Minibinder design against a MutS_I domain-containing protein

A phenylalanine on a β-strand is the landmark of this site on the MutS_I domain-containing protein from Desulfonema magnum. The binder is a helical miniprotein of 83 residues. All structures and binding effects here are computed, and confirming them would take experiments.

Target sequence: MLLTVPPFPVKLVTRYNELKQEAPDCVLLMQVGAFMQVMNDDARAVSEITGLKLQMFGDADDPVVLGGFPKSGMDKYVGRLVRAGRSVAIAPPG

Starting binder: QSAKEVVGNIFFLIFAAFGDKALKLLERYERKAYNAVEKNERKGDKKRQREEVRSIFRELYRKLGLDDEDDMKATFDDVERAQ

Predicted starting complex, target first:
């Protein structure tokens, strides 16, 4: 647990949700610099398929389910998702 | 967008990727980063603030095995752009 509570990353979560609307049938991986982010139902799917550990963030009545990994792990995670029959969408920085 | 928000978002990304394994390290570097933000905010020196924060995160990235300057810079740039 962090000593200082960081601000809830509203803009990152909002950006993820907007991009997800453009690829509703894909597992969406959103790149933020060196990190890949996956949220909510997609995060749960990735965790079930790959064992990716998840974190809960936000308030109790509307939490964000979050998974992340360094982009160096991209081939591993995408490969396992594709083998499990999932389509993957990758949103680049920006 | 405040420097505190940038720092918080980067710690959020690291926590999402590493979880409890990085907790002690994150607590130490979070304190260093917020102290640097507050010090330079009082002085009104945004350039120095940015430089000190980036220096602190470069050290943290090295300790996490993310020793790639381009990746560190990209993470800062993307977080700043998203704000």

That phenylalanine, target Phe35, initially meets binder Leu13, Ile14 and Ala17 of helix 1, Leu66 of a loop and Thr75 of helix 4. Binder helix 2 lies along the target's N-terminus. Each mutant is made from the running best, beginning with the starting binder.

1. D78Y+R81T comes out about level in the prediction and is not kept. On binder helix 4, Tyr78 reaches target Leu12 but gives up the aspartate's contact with Pro93 and hydrogen bond to the Gly33 backbone. Gain and loss may cancel, while binder position 81 has little contact to lose.

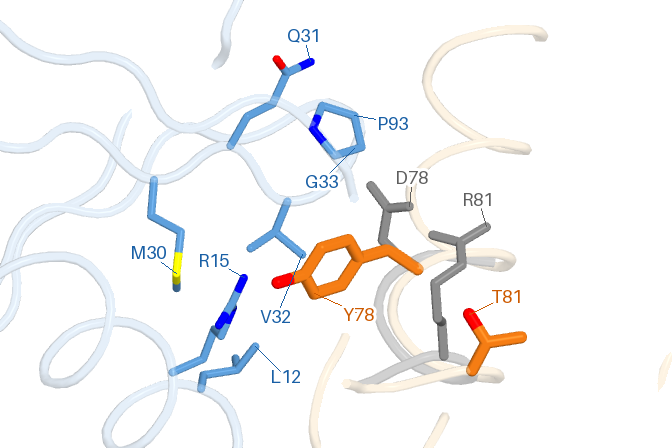
D78Y+R81T near target Leu12, Val32, Gly33 and Pro93, with old side chains gray, new ones orange and target residues blue. Here and below, any dashes link polar atoms that lie close in one sampled model; the discussion ignores those that don't recur across predictions.

2. N9H+F15L leaves predicted binding about unchanged, so the starting binder stays. On helix 1, His9 rests more fully against target Pro7 and Pro9 than asparagine does, while the smaller Leu15 only grazes target Gln55.

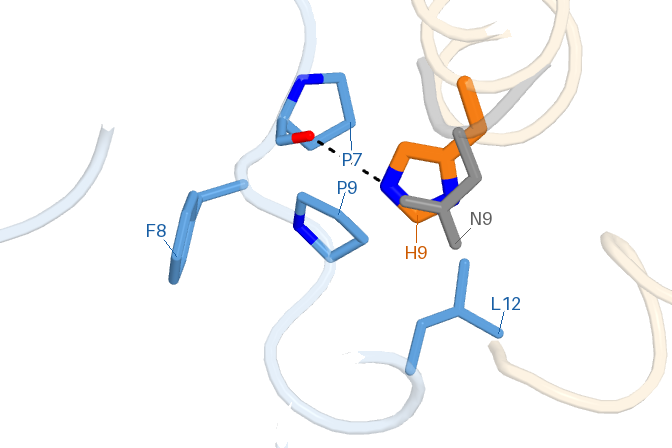
N9H beside target Pro7, Phe8 and Pro9.

3. F12V+T75L is predicted to destabilize the complex and is dropped. Binder Val12 keeps target Phe57 but trades Pro9 and Leu66 for Pro6. Binder Leu75 lacks threonine's hydroxyl and loses the hydrogen bond to the target Ala34 backbone. Either substitution could be responsible.

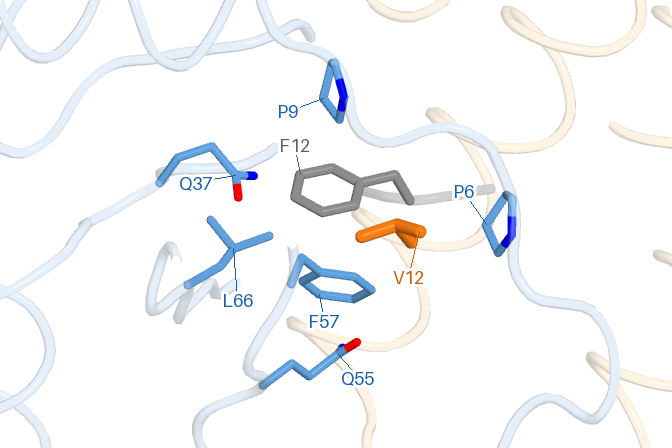
F12V among target Pro6, Pro9, Phe57 and Leu66.

4. A16I+E27R+E30M comes out far ahead in the prediction and becomes the running best. Where binder Ala16 scarcely reaches target Gly68, Ile16 lies against Gln55, Phe57, Leu66 and Gly67. On helix 2, Arg27 loses most contact with the target's N-terminus, and Met30 exchanges target Leu2 and a backbone hydrogen bond at Leu3 for Thr4 and Pro6. Isoleucine covering a largely nonpolar strand surface is a plausible cause, though it is not tested alone.

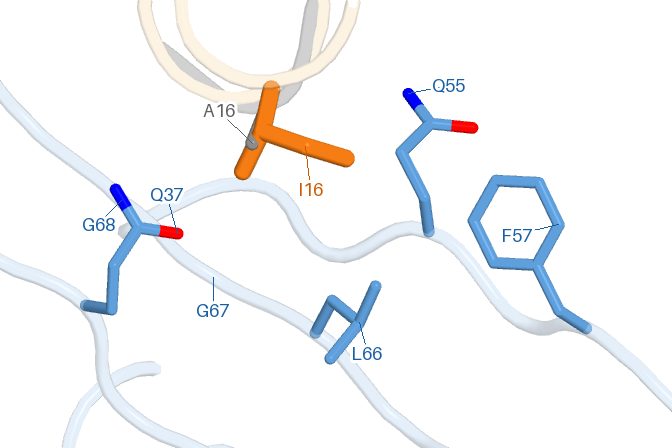
A16I facing target Gln55, Phe57, Leu66 and Gly67.

5. R81N+Q83E is less likely to bind, by the model, and is set aside. The binder's terminal Gln83 lies against target Lys11 and hydrogen-bonds to it, whereas Glu83 hardly meets it despite the complementary charge. Binder Asn81 loses the arginine's faint contact with target Pro93 and Gly94.

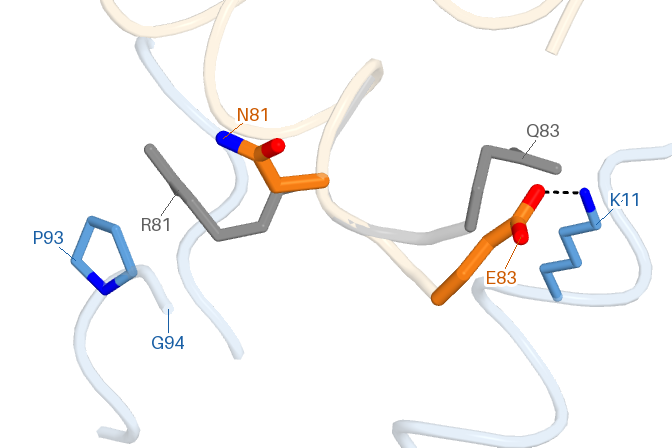
R81N+Q83E with target Lys11, Pro93 and Gly94.

6. E5N+F11I is predicted to stabilize the complex, and both substitutions carry forward. On helix 1, Asn5 newly brushes target Pro7, and Ile11 leaves target Pro6 for a glancing contact with Leu2. These contacts explain little, so the benefit may be indirect: binder Arg27 and Tyr34 now meet target Leu3 and Thr4, respectively.

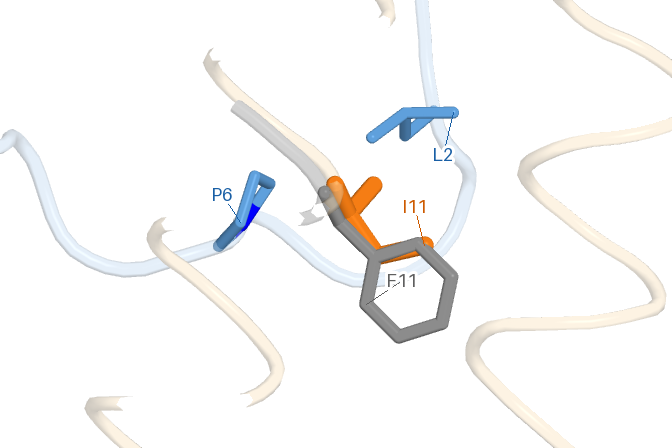
F11I near target Leu2 and Pro6.

7. A17Q+Q83E comes out behind in the prediction and is not kept. Binder Glu83 does form a salt bridge with target Lys11 here. However, binder Gln17 swaps target Phe69 for Pro70, and its neighbor Ile16 loses target Gln55 and Phe57, suggesting that the longer side chain unseats helix 1.

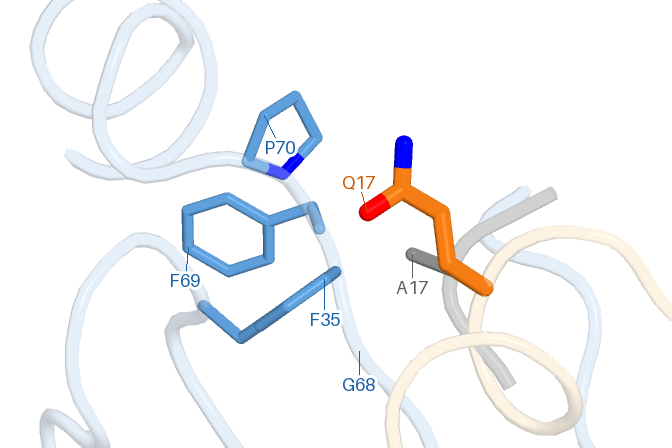
A17Q beside target Phe35, Phe69 and Pro70.

8. N9H+I14L+A74L is about as likely to bind, by the model, and the running best stands. Binder His9 and Leu14 retain target Pro9 and Phe35. Leu74 on helix 4 adds packing against target Gly33 and Ala34, perhaps offset by helix 1 losing target Phe69 and Pro70.

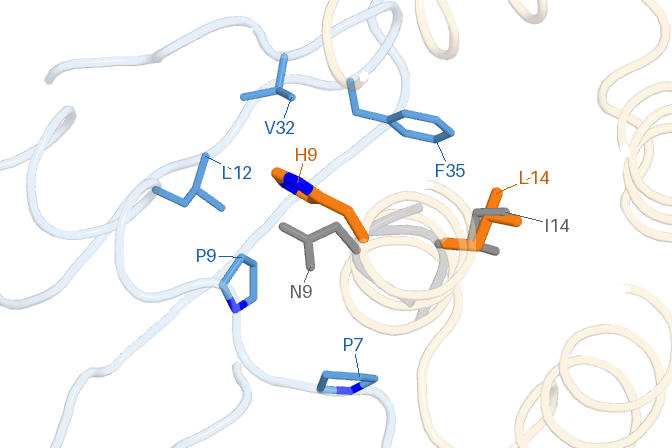
N9H+I14L with target Pro7, Pro9 and Phe35.

9. F12N+Y61F comes out ahead in the prediction and is the new running best. Binder Asn12 keeps target Phe57 but relinquishes Phe8, Pro9 and Leu66, while binder Leu13 and Ile16 take up contact with Phe8. On helix 3, Phe61 settles against target Phe35, which tyrosine only skims. Removing the hydroxyl may suit this nonpolar setting, but the two effects cannot be separated.

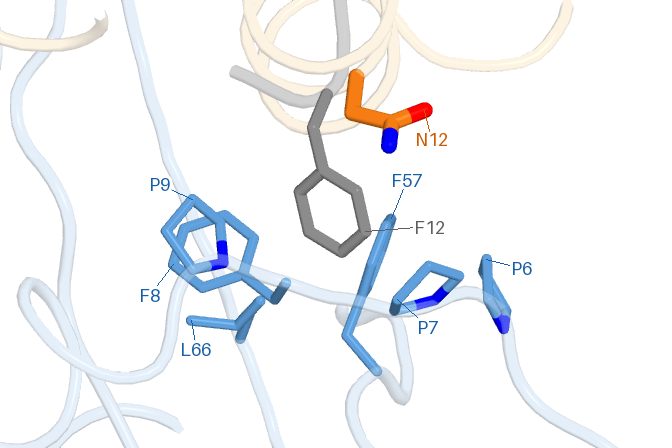
F12N among target Phe8, Pro9, Phe57 and Leu66.

10. N9D+L13F is far less likely to bind, by the model, and is discarded. The mutant cannot be placed reliably, so its contacts are unknown. Binder Leu13 normally fits among target Phe8, Val32, Phe35 and Gln37, where a rigid ring may be too bulky. A charge beside target Pro9 could also cost.

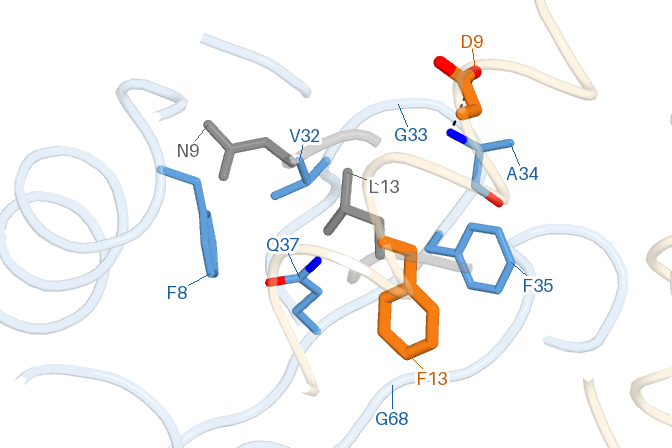
N9D+L13F with target Phe8, Val32, Phe35 and Gln37.

11. N9Y+A74L makes little difference to predicted stability and is not carried forward. Binder Tyr9 adds target Pro7 to its Pro9 contact, and binder Leu74 reaches target Gly33 and Pro93. Extra contact with these loops seems to bring little.

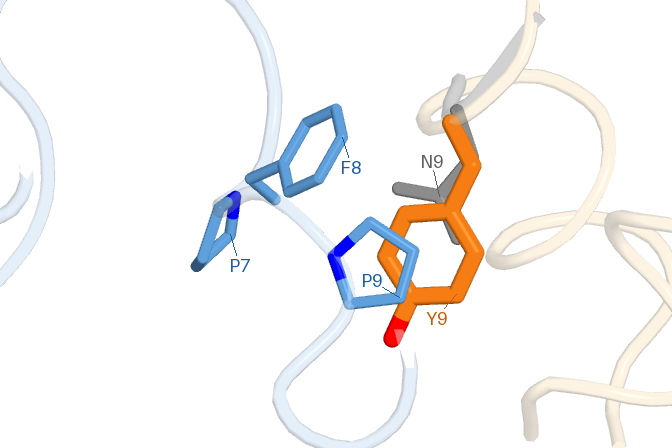
N9Y beside target Pro7, Phe8 and Pro9.

12. A17S+F18R is predicted to destabilize the complex and is dropped. Binder Ser17 retains target Phe35 and Phe69, but Arg18 loses most of the phenylalanine's contact with target Pro70. A hydroxyl among aromatic rings and the loss of ring-to-proline packing are both plausible penalties.

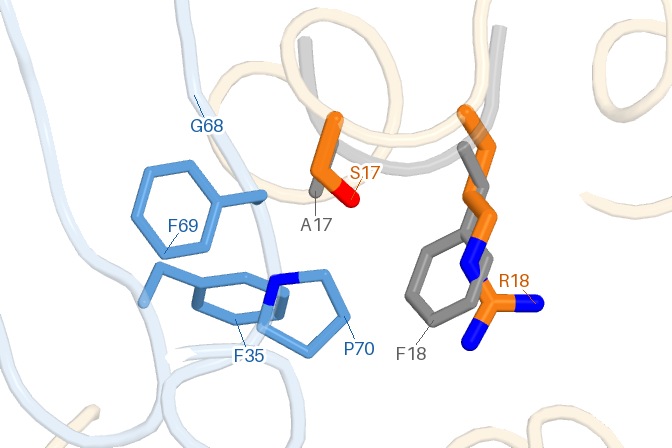
A17S+F18R near target Phe35, Phe69 and Pro70.

13. I14R+A17M+A82E falls far behind in the prediction and is rejected. No dependable bound arrangement emerges. In the running best, Ile14 and Ala17 touch target Phe35 and Ala82 touches target Leu12, so the mutant probably forces charge and bulk against nonpolar surfaces.

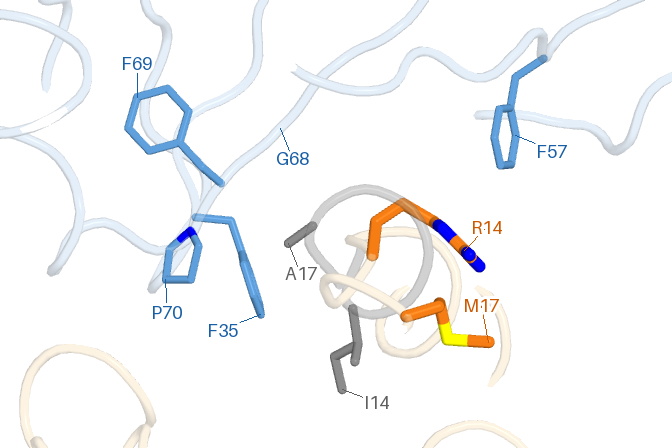
I14R+A17M laid onto the earlier design's pose, with target Phe35, Phe69 and Pro70.

14. A17H+A82P is predicted to destabilize the complex greatly and is not kept. Binder His17 gains target Pro70 and a hydrogen bond to the Gly68 backbone, but the binder shifts and its Leu13 loses target Phe8. Pro82 loses target Leu12 and may disturb the end of helix 4.

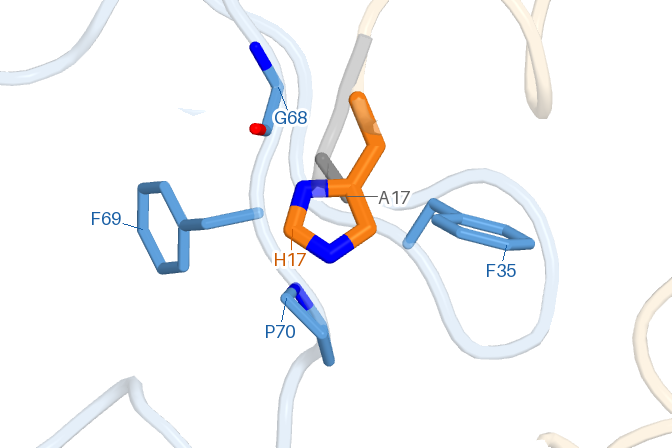
A17H among target Phe35, Gly68, Phe69 and Pro70.

15. I14L+A17K is much less likely to bind, by the model, and the running best holds. Binder Leu14 still meets target Phe35, but Lys17 trades target Phe69 for Pro70. The binder moves, separating its Ile16 from target Phe57. Since I14L is tolerated in mutant 8, lysine is the likelier cause.

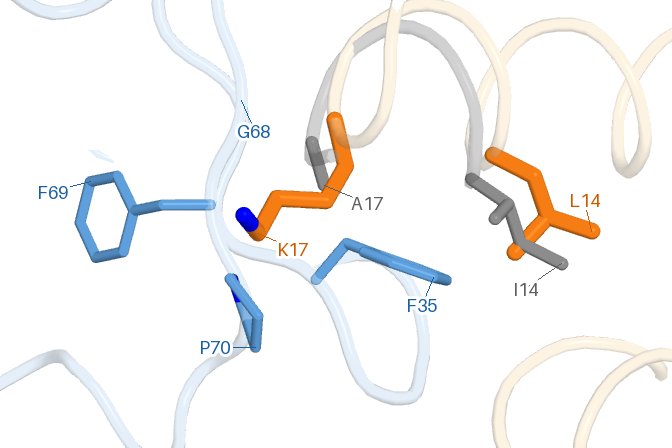
I14L+A17K with target Phe35, Phe69 and Pro70.

16. A17L+F61L+D71E comes out far behind in the prediction and is discarded. Binder Leu17 adds target Gly68 and Pro70, yet binder Ile14 loses target Phe35 and Leu61 hardly reaches it. Binder Glu71 preserves the salt bridge to target Lys71, which points toward disrupted packing around Phe35.

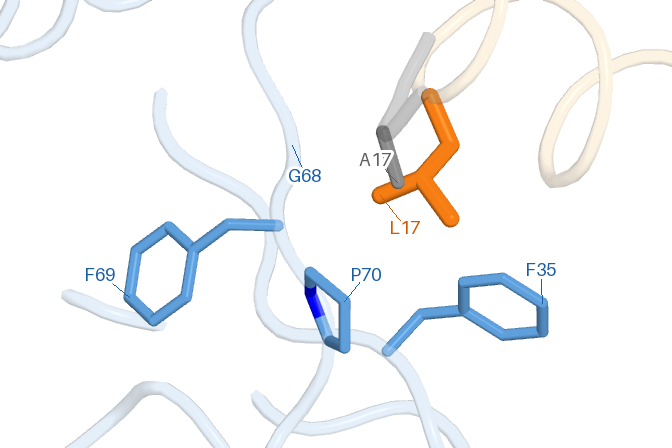
A17L beside target Phe35, Gly68, Phe69 and Pro70.

17. N9Y+D71I is less likely to bind, by the model, and is set aside. Binder Tyr9 makes the same proline contacts as in the neutral mutant 11. On helix 4, Ile71 touches target Gly33 and Ala34 but cannot replace aspartate's salt bridge to target Lys71, the probable source of the loss.

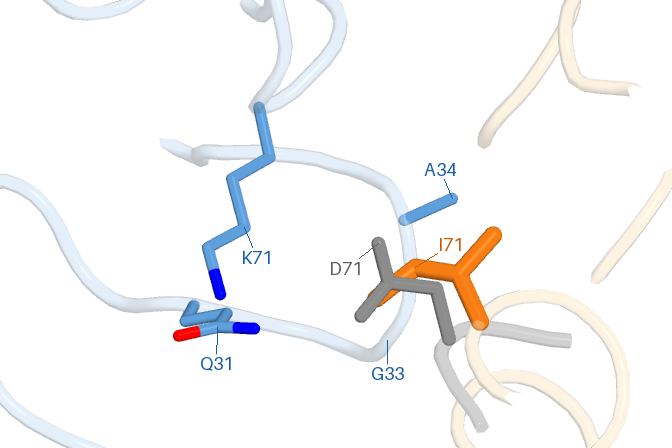
D71I near target Gly33, Ala34 and Lys71.

18. D71V+T75L is predicted to destabilize the complex severely and is dropped. Its placement is too uncertain to assign contacts. These nonpolar side chains can supply neither the salt bridge to target Lys71 nor the hydrogen bond to target Ala34, which may leave helix 4 poorly anchored.

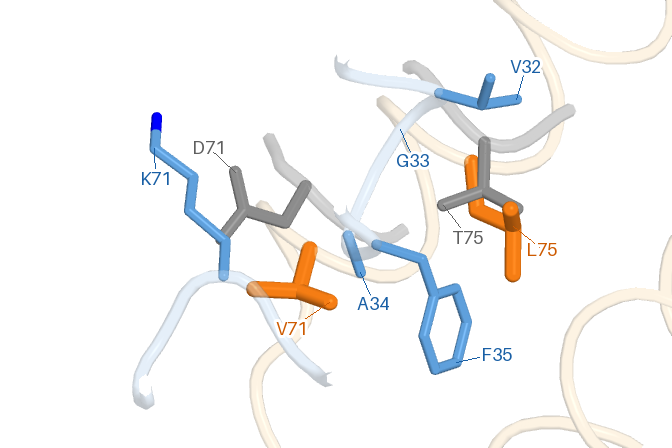
D71V+T75L with target Ala34, Phe35 and Lys71.

19. F61L+A74Y lands far behind in the prediction and is not kept. Binder Leu61 still meets target Phe35, and Tyr74, like alanine, only grazes target Gly33, so the contacts do not explain the drop. Mutant 16 shares F61L, hinting that the aromatic ring matters.

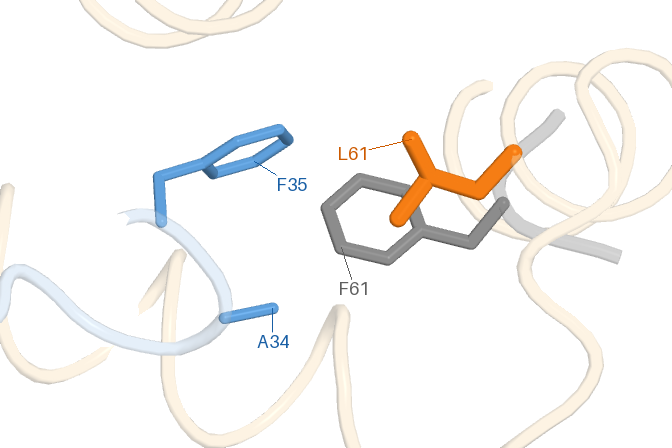
F61L beside target Ala34 and Phe35.

The overall best is mutant 9, which carries E5N+F11I+F12N+A16I+E27R+E30M+Y61F. It comes out far ahead of the starting binder in the prediction, with a confidently modelled interface.

Final binder: QSAKNVVGNIINLIFIAFGDKALKLLRRYMRKAYNAVEKNERKGDKKRQREEVRSIFRELFRKLGLDDEDDMKATFDDVERAQ

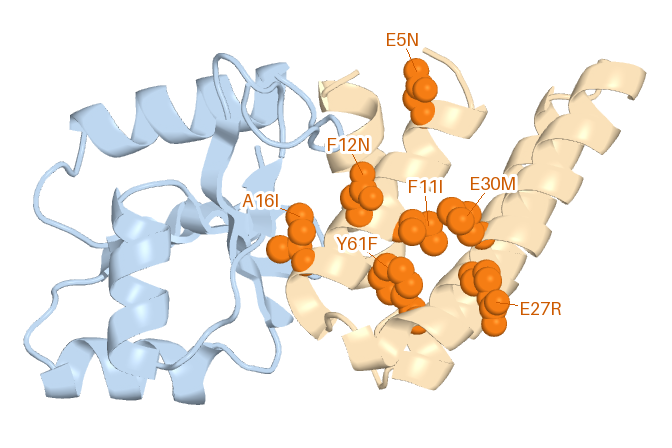
The final complex, with the target pale blue, the binder pale orange and side chains that differ from the start as orange spheres.

The predictions favor a close nonpolar fit around target Phe35, supplied by binder Leu13, Ile14, Ala17, Leu66 and an aromatic Phe61. Alongside it, they favor a branched hydrophobic residue at binder position 16 against target Phe8, Phe57 and Leu66, and phenylalanine at 18 against target Pro70. On helix 4 they favor polar anchors: an acid at 71 for target Lys71 and threonine at 75 for the target Ala34 backbone. Binder positions 9 and 78 appear more permissive, and 12 need not be aromatic.

The predictions argue most consistently against replacing binder Ala17, since every mutant that does so falls behind, even when it adds contacts. They also disfavor mutants that put a ring at 13, a charge at 14, leucine at 61, glutamate at 83 or nonpolar side chains at 71 and 75. Each of these preferences is inferred from substitutions made in combination.